The binder covers a patch of β-strands on a DDE family transposase from Methylobacteriaceae, together with the adjoining loops and a short helical turn. The surface is rich in arginine and glutamine, with a few hydrophobic side chains among them.

Target sequence: MDAPAYQHPAAVEIIRDKRGVIVSRVEAQYHTKRTVARDARGLLVGQYDHRADVTRDTRGIVVGTGNLLPALVLPR

Starting minibinder, 84 residues: DKNMTIPERIEYLDKELDKIQAFIDRTDPGSKKGLKAQKINVAFLDLATLLDREHAAGNAEAVEALVERLESLVRQFQRVVAAN

This is the structural model for those sequences.
């Protein structure tokens, strides 16, 4: 079996609003076993820790269990 | 501690990130130590993104430089923890 985290550098996910405008890029971070979300300007928004199954905000503070990155990057 | 390979150093750094984030979890987010750890966490994740890109590109010199920068962040974190 290939190294899944490494094989998923191509697992970049583009999140768009209803008008199709890119609001976030979400990508696997191979060496830290995290998925990292950045806004359209490239600024860190948060991370999902695959081992702990928690989402953390920009500061590294847990905001909830599971992958909540879409909630951090989409308008309320 | 003389001749760790780059993969070994990266594995060390992965474990140290877990410690940084565990420290954030157990520390008042508004405290001086909490705020410093939060800034180190952001810098660490930014450098780790660059590390992934340079590693995938095969840029061995850039990879080593980024590993050194990440190790420097770990030392900063250790000083945050040790401060009274």
């Amino acid at each position: 079996m290939d190294a899944p985290a490494y094989q998923h550098p191509a697992a970049v996910e583009i999140i768009r609003d209803k008008r199709g405008v890119i609001v976030s890029r979400v990508e696997a971070q191979y060496h830290t076993k995290r998925t990292v979300a950045r806004d359209a300007r490239g600024l860190l928004v948060g991370q999902y820790d695959h081992r702990a199954d928690v989402t953390r905000d920009t500061r590294g503070i847990v905001v909830g269990t599971g992958n909540l990155l879409p909630a951090l990057v989409l308008p309320r | 501690d003389k001749n760790m390979t780059i993969p070994e150093r990266i594995e060390y750094l992965d474990k140290e990130l877990d410690k940084i984030q565990a420290f954030i979890d157990r520390t008042d987010p508004g405290s001086k130590k909490g705020l410093k750890a939060q800034k180190i966490n952001v810098a660490f994740l930014d450098l780790a993104t660059l590390l992934d890109r340079e590693h995938a590109a095969g840029n061995a010199e850039a990879v080593e430089a980024l590993v050194e920068r990440l190790e420097s962040l770990v030392r900063q974190f250790q000083r945050v923890v040790a401060a009274n």

Binder helix 1 runs past target R34, R51 and R56, while helix 2 lies across target Q29, R38 and L44. Both reach target H31. All structures and effects here come from prediction, not measurement, and real binding may differ. Edits are always to the binder, and each mutant is built on and compared with the best design so far, the reference.

## Mutant 1: I24D

I24, in helix 1, only grazes the target loop of R59, G60 and I61. With aspartate, predicted binding is sharply reduced, and the binder cannot be placed reliably. Such light contact hardly explains the loss, though a charge may be costly in a partly sheltered spot.

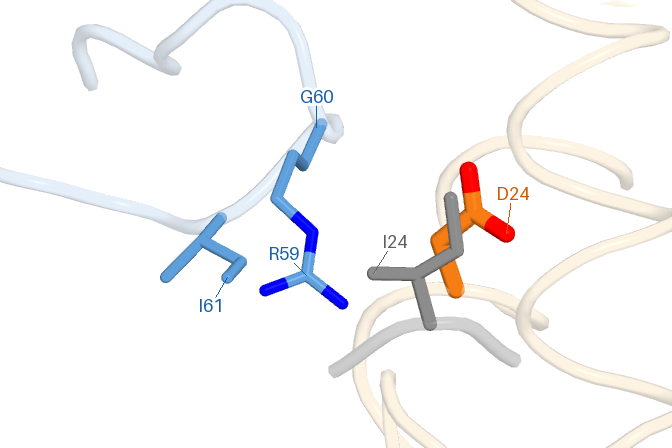
I24D beside target R59, G60 and I61, with the old side chain gray, the new one orange and target residues blue. Here and below, any dashes link polar atoms that lie close in one sampled model; the discussion ignores those that don't recur across predictions.

## Mutant 2: N41H and L45A

In helix 2, N41 brushes target Q47 and T58 through G60, while L45 rests on target L44 and makes a backbone hydrogen bond to target Q29. The pair ranks about level with the reference and is dropped. H41 hydrogen-bonds to the backbone of target T58 and G60, but A45 keeps little contact, so gain and loss may cancel.

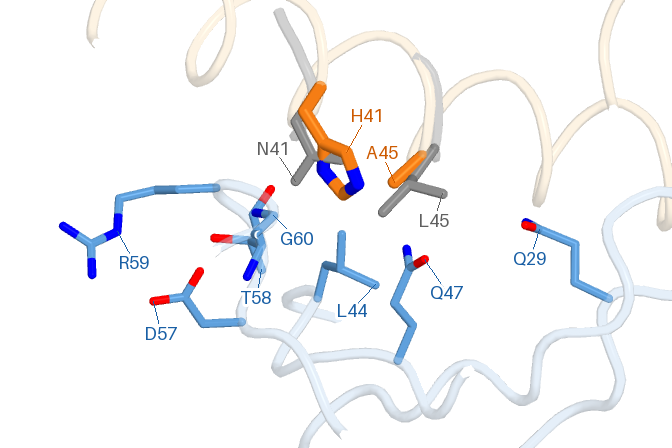
N41H and L45A with target Q29, L44, T58 and G60.

## Mutant 3: L17Q and D25E

On helix 1, L17 lies against target T32 and R34, and D25 forms a salt bridge with target R56. This mutant badly underperforms in silico, with no dependable binding mode. Making a hydrophobic contact polar is a plausible cause, but the longer acid could contribute.

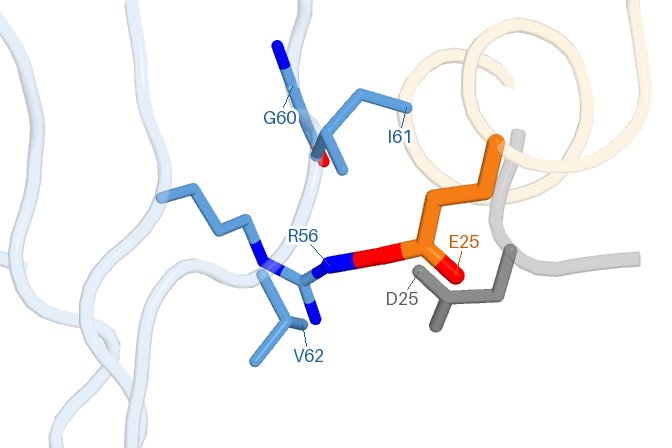
D25E near target R56, G60, I61 and V62.

## Mutant 4: L45Y and A48V

L45 contacts target L44 and Q29, and A48, a turn along helix 2, also meets that glutamine. The mutant ranks worse, and its placement is uncertain. Both side chains grow, so they may crowd the helix away from the target.

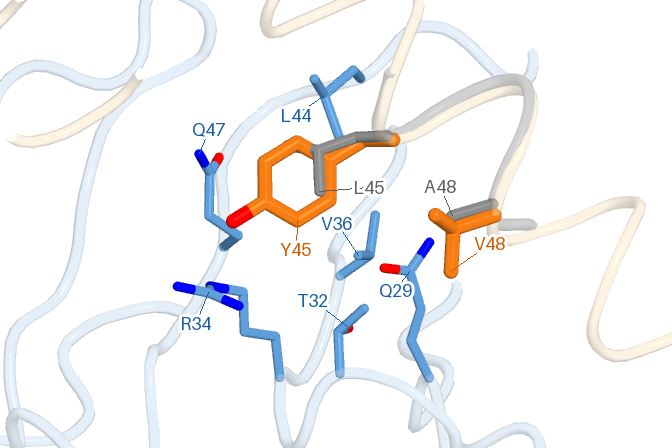
L45Y and A48V facing target Q29, T32, L44 and Q47.

## Mutant 5: D18A

D18, in helix 1, makes salt bridges with target R34 and R51 but also sits near the negative charge of target D49. Predicted binding is essentially unchanged, and the reference stays. Alanine makes no lasting contact, so relief from repulsion may offset the lost bridges.

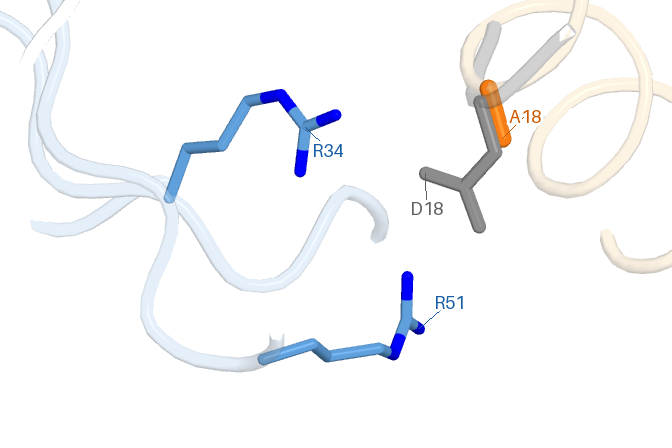
D18A with target R34 and R51.

## Mutant 6: Q38D and D52P

In helix 2, Q38 leans on target R59. D52 nestles against target Q29 and Y30, hydrogen-bonding to the backbone of Y30 and H31 and to the H31 side chain. The combination is expected to hurt greatly, and no trustworthy complex emerges. Proline cannot supply those bonds and probably distorts the helix, although Q38D may share the blame.

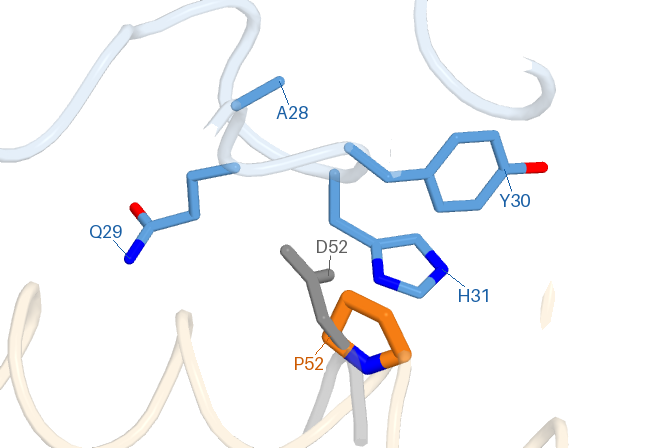
D52P laid onto the reference pose, by target A28, Q29, Y30 and H31.

## Mutant 7: L45K and T49I

L45 sits on target L44, and its helix 2 neighbor T49 hydrogen-bonds to target Q29 and R38. Predicted binding falls steeply, leaving the docking unresolved. Lysine brings positive charge toward an arginine-rich surface and isoleucine removes a bonding hydroxyl; either could be responsible.

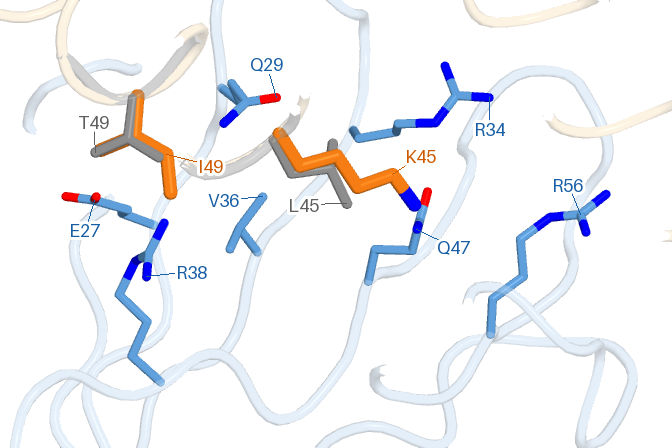
L45K and T49I laid onto the reference pose, near target Q29, R34, R38 and Q47.

## Mutant 8: I10L and T49S

I10, in helix 1, touches target H31, while T49 bonds to target Q29 and R38. This mutant outperforms the starting design in silico and becomes the reference. Both new residues keep those contacts. Elsewhere, binder L45 gains contact with target Q47, and binder Q21 moves a hydrogen bond from target R34 to R56. Perhaps the smaller serine lets the helices settle differently, but this pair alone cannot assign credit.

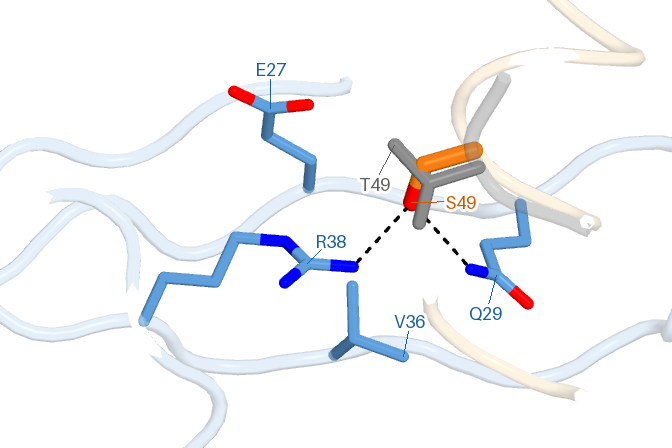
T49S among target E27, Q29, V36 and R38.

## Mutant 9: D18E and P29V

D18 pairs with target R34 and R51, and binder P29, in a loop, rests on target I61. The ranking hardly moves, so neither edit is kept. E18 retains both bridges and the unfavorable proximity to target D49. V29 adds contact with target R59, to no evident benefit.

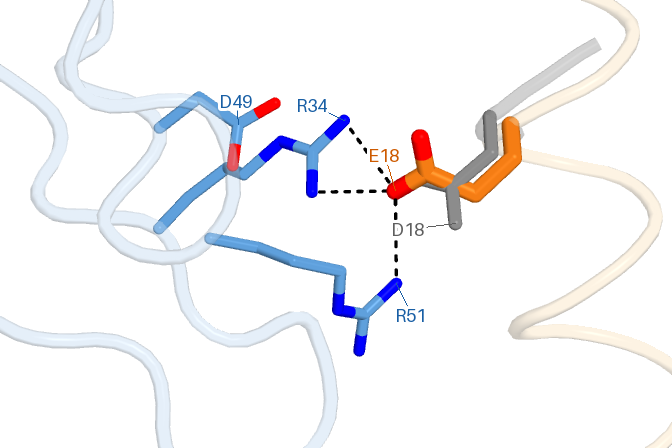
D18E with target R34, D49 and R51.

## Mutant 10: Q21L and F44Y

Q21, in helix 1, hydrogen-bonds to target Q47 and R56, while F44, in helix 2, scarcely reaches target T32. Predicted binding is improved, and both edits carry forward. L21 gives up the hydrogen bonds but still lies along target R56, and Y44 now sits firmly against target T32. Leucine may suit the arginine's aliphatic stem, or tyrosine's fuller contact may supply the gain.

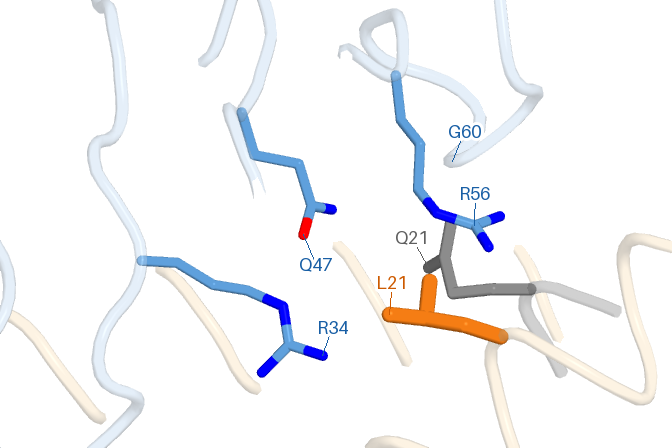
Q21L with target R34, Q47, R56 and G60.

## Mutant 11: D25Y and L51Y

D25 bridges to target R56, and L51, in helix 2, contacts target H31. The double mutant ranks far worse. Y25 trades the salt bridge for contact with target I61, while Y51 stays on the histidine. The lost charge pair or the bulk of either ring might be at fault.

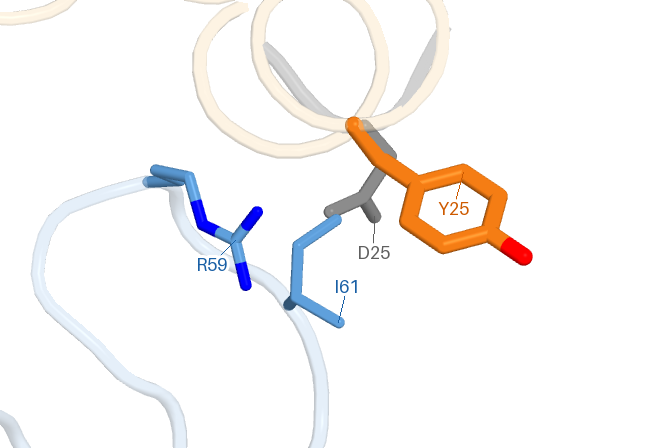
D25Y near target R59 and I61, with the old binder laid onto the new pose.

## Mutant 12: N41Q

N41 only skims target Q47 and the loop from T58 to G60. Glutamine is expected to help, and this mutant becomes the reference. One extra methylene apparently lets the amide hydrogen-bond to both target Q47 and the T58 backbone. Histidine also reached the loop in mutant 2, but lacked the Q47 bond and came with L45A.

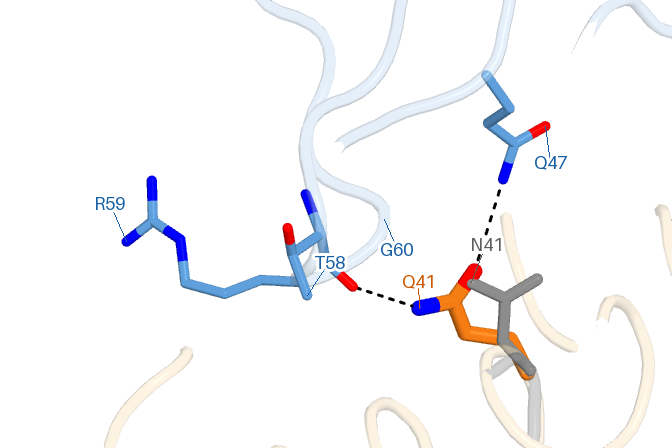
N41Q with target Q47, T58, R59 and G60.

## Mutant 13: L10T

L10 lies against target H31. Threonine makes no appreciable difference to predicted binding and is not adopted. It keeps the contact, suggesting that a large hydrophobic side chain is unnecessary here.

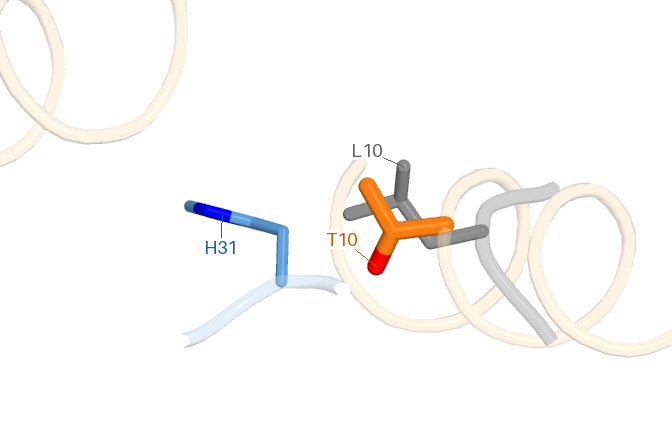
L10T beside target H31.

## Mutant 14: L10I

This edit returns L10, on target H31, to its starting identity. The two designs rank alike, and leucine stays. Isoleucine makes the same contact, which points to T49S as the likelier source of the gain in mutant 8.

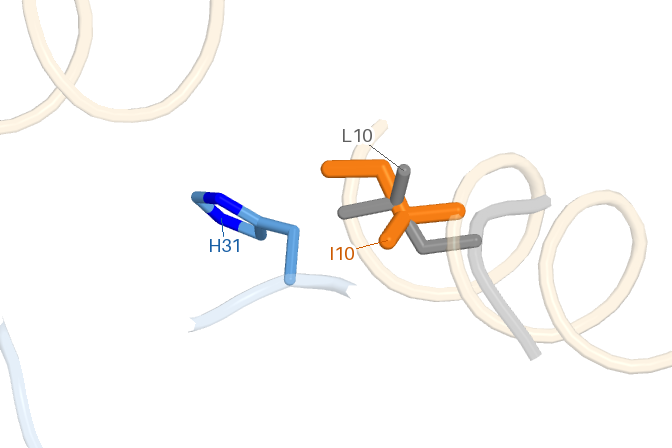
L10I beside target H31.

## Mutant 15: A56N

A56, late in helix 2, has no persistent target contact. Predicted binding is unchanged, and the edit is set aside. Asparagine finds no steady partner either, so the position probably lies outside the interface.

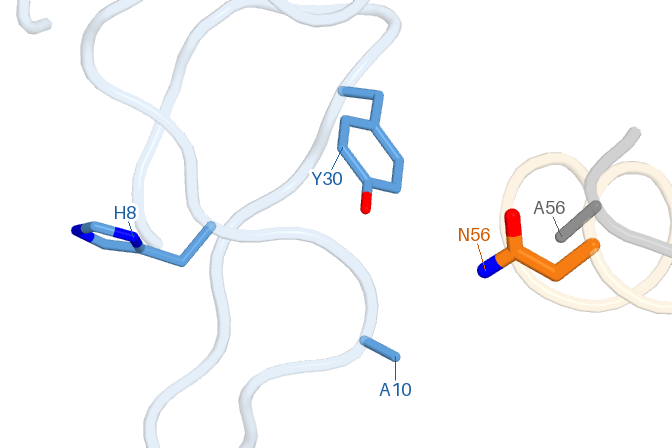
A56N with target H8, A10 and Y30.

## Mutant 16: A48S

A48 sits against target Q29. Serine is expected neither to help nor to hurt, so alanine remains. S48 lightly brushes target Q29 and T32, and is presumably small enough to fit.

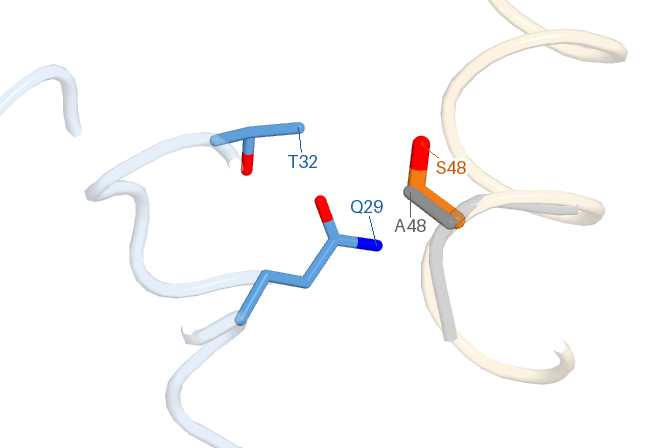
A48S with target Q29 and T32.

## Mutant 17: L51H

L51 rests on target H31. The mutant matches the reference in silico and is not retained. Histidine makes only faint contact there, and binder A48 and D52 lose their packing against target Q29, so these contacts seem to have some slack.

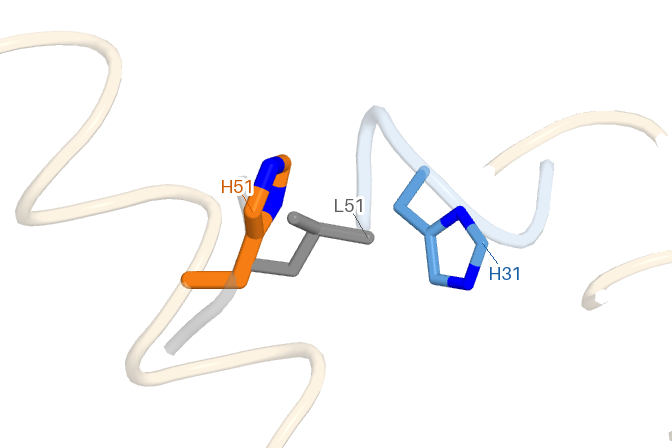
L51H beside target H31.

## Mutant 18: D25N

D25 forms its salt bridge with target R56. With asparagine the ranking is about the same, and the reference stands. N25 instead hydrogen-bonds to the backbone of target G60 and V62. The charge thus appears replaceable, making its loss alone an unlikely explanation for mutant 11.

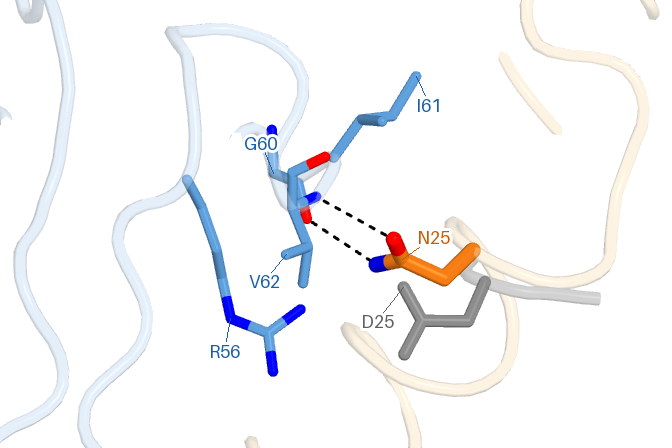
D25N with target R56, G60, I61 and V62.

## What this target wants

The best design is mutant 12, which carries I10L, Q21L, N41Q, F44Y and T49S and ranks far better than the start, with a confidently predicted interface.

Final sequence: DKNMTIPERLEYLDKELDKILAFIDRTDPGSKKGLKAQKIQVAYLDLASLLDREHAAGNAEAVEALVERLESLVRQFQRVVAAN

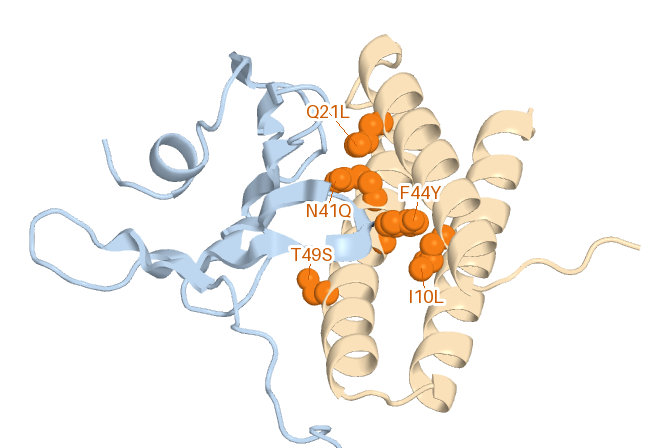
The final complex, with the target pale blue, the binder pale orange and side chains that differ from the start as orange spheres.

The predictions favor polar side chains of well-matched size on binder helix 2. The clearest case is glutamine at 41, spanning target Q47 and the T58 backbone. Serine at 49, finally bonding to target E27, Q29 and R38, probably helps too. Binder D52 holds the backbone of the target's helical turn, while D46 and R53, never edited, pair with target R38 and E27.

Around these, the favored design places binder L17 on target T32 and R34, L21 on target R56, Y44 on target T32, and L45 on target L44 and Q47, though the evidence comes from paired edits. Binder position 25 accepts aspartate or asparagine, 48 accepts alanine or serine, and 10, 18 and 56 tolerate the changes tried.

The predictions argue against aspartate in place of binder I24. Less certainly, because the edits came in pairs, they disfavor a polar residue at 17, lysine at 45, loss of the hydroxyl at 49, proline at 52, and added bulk at 45 and 48 or at 25 and 51.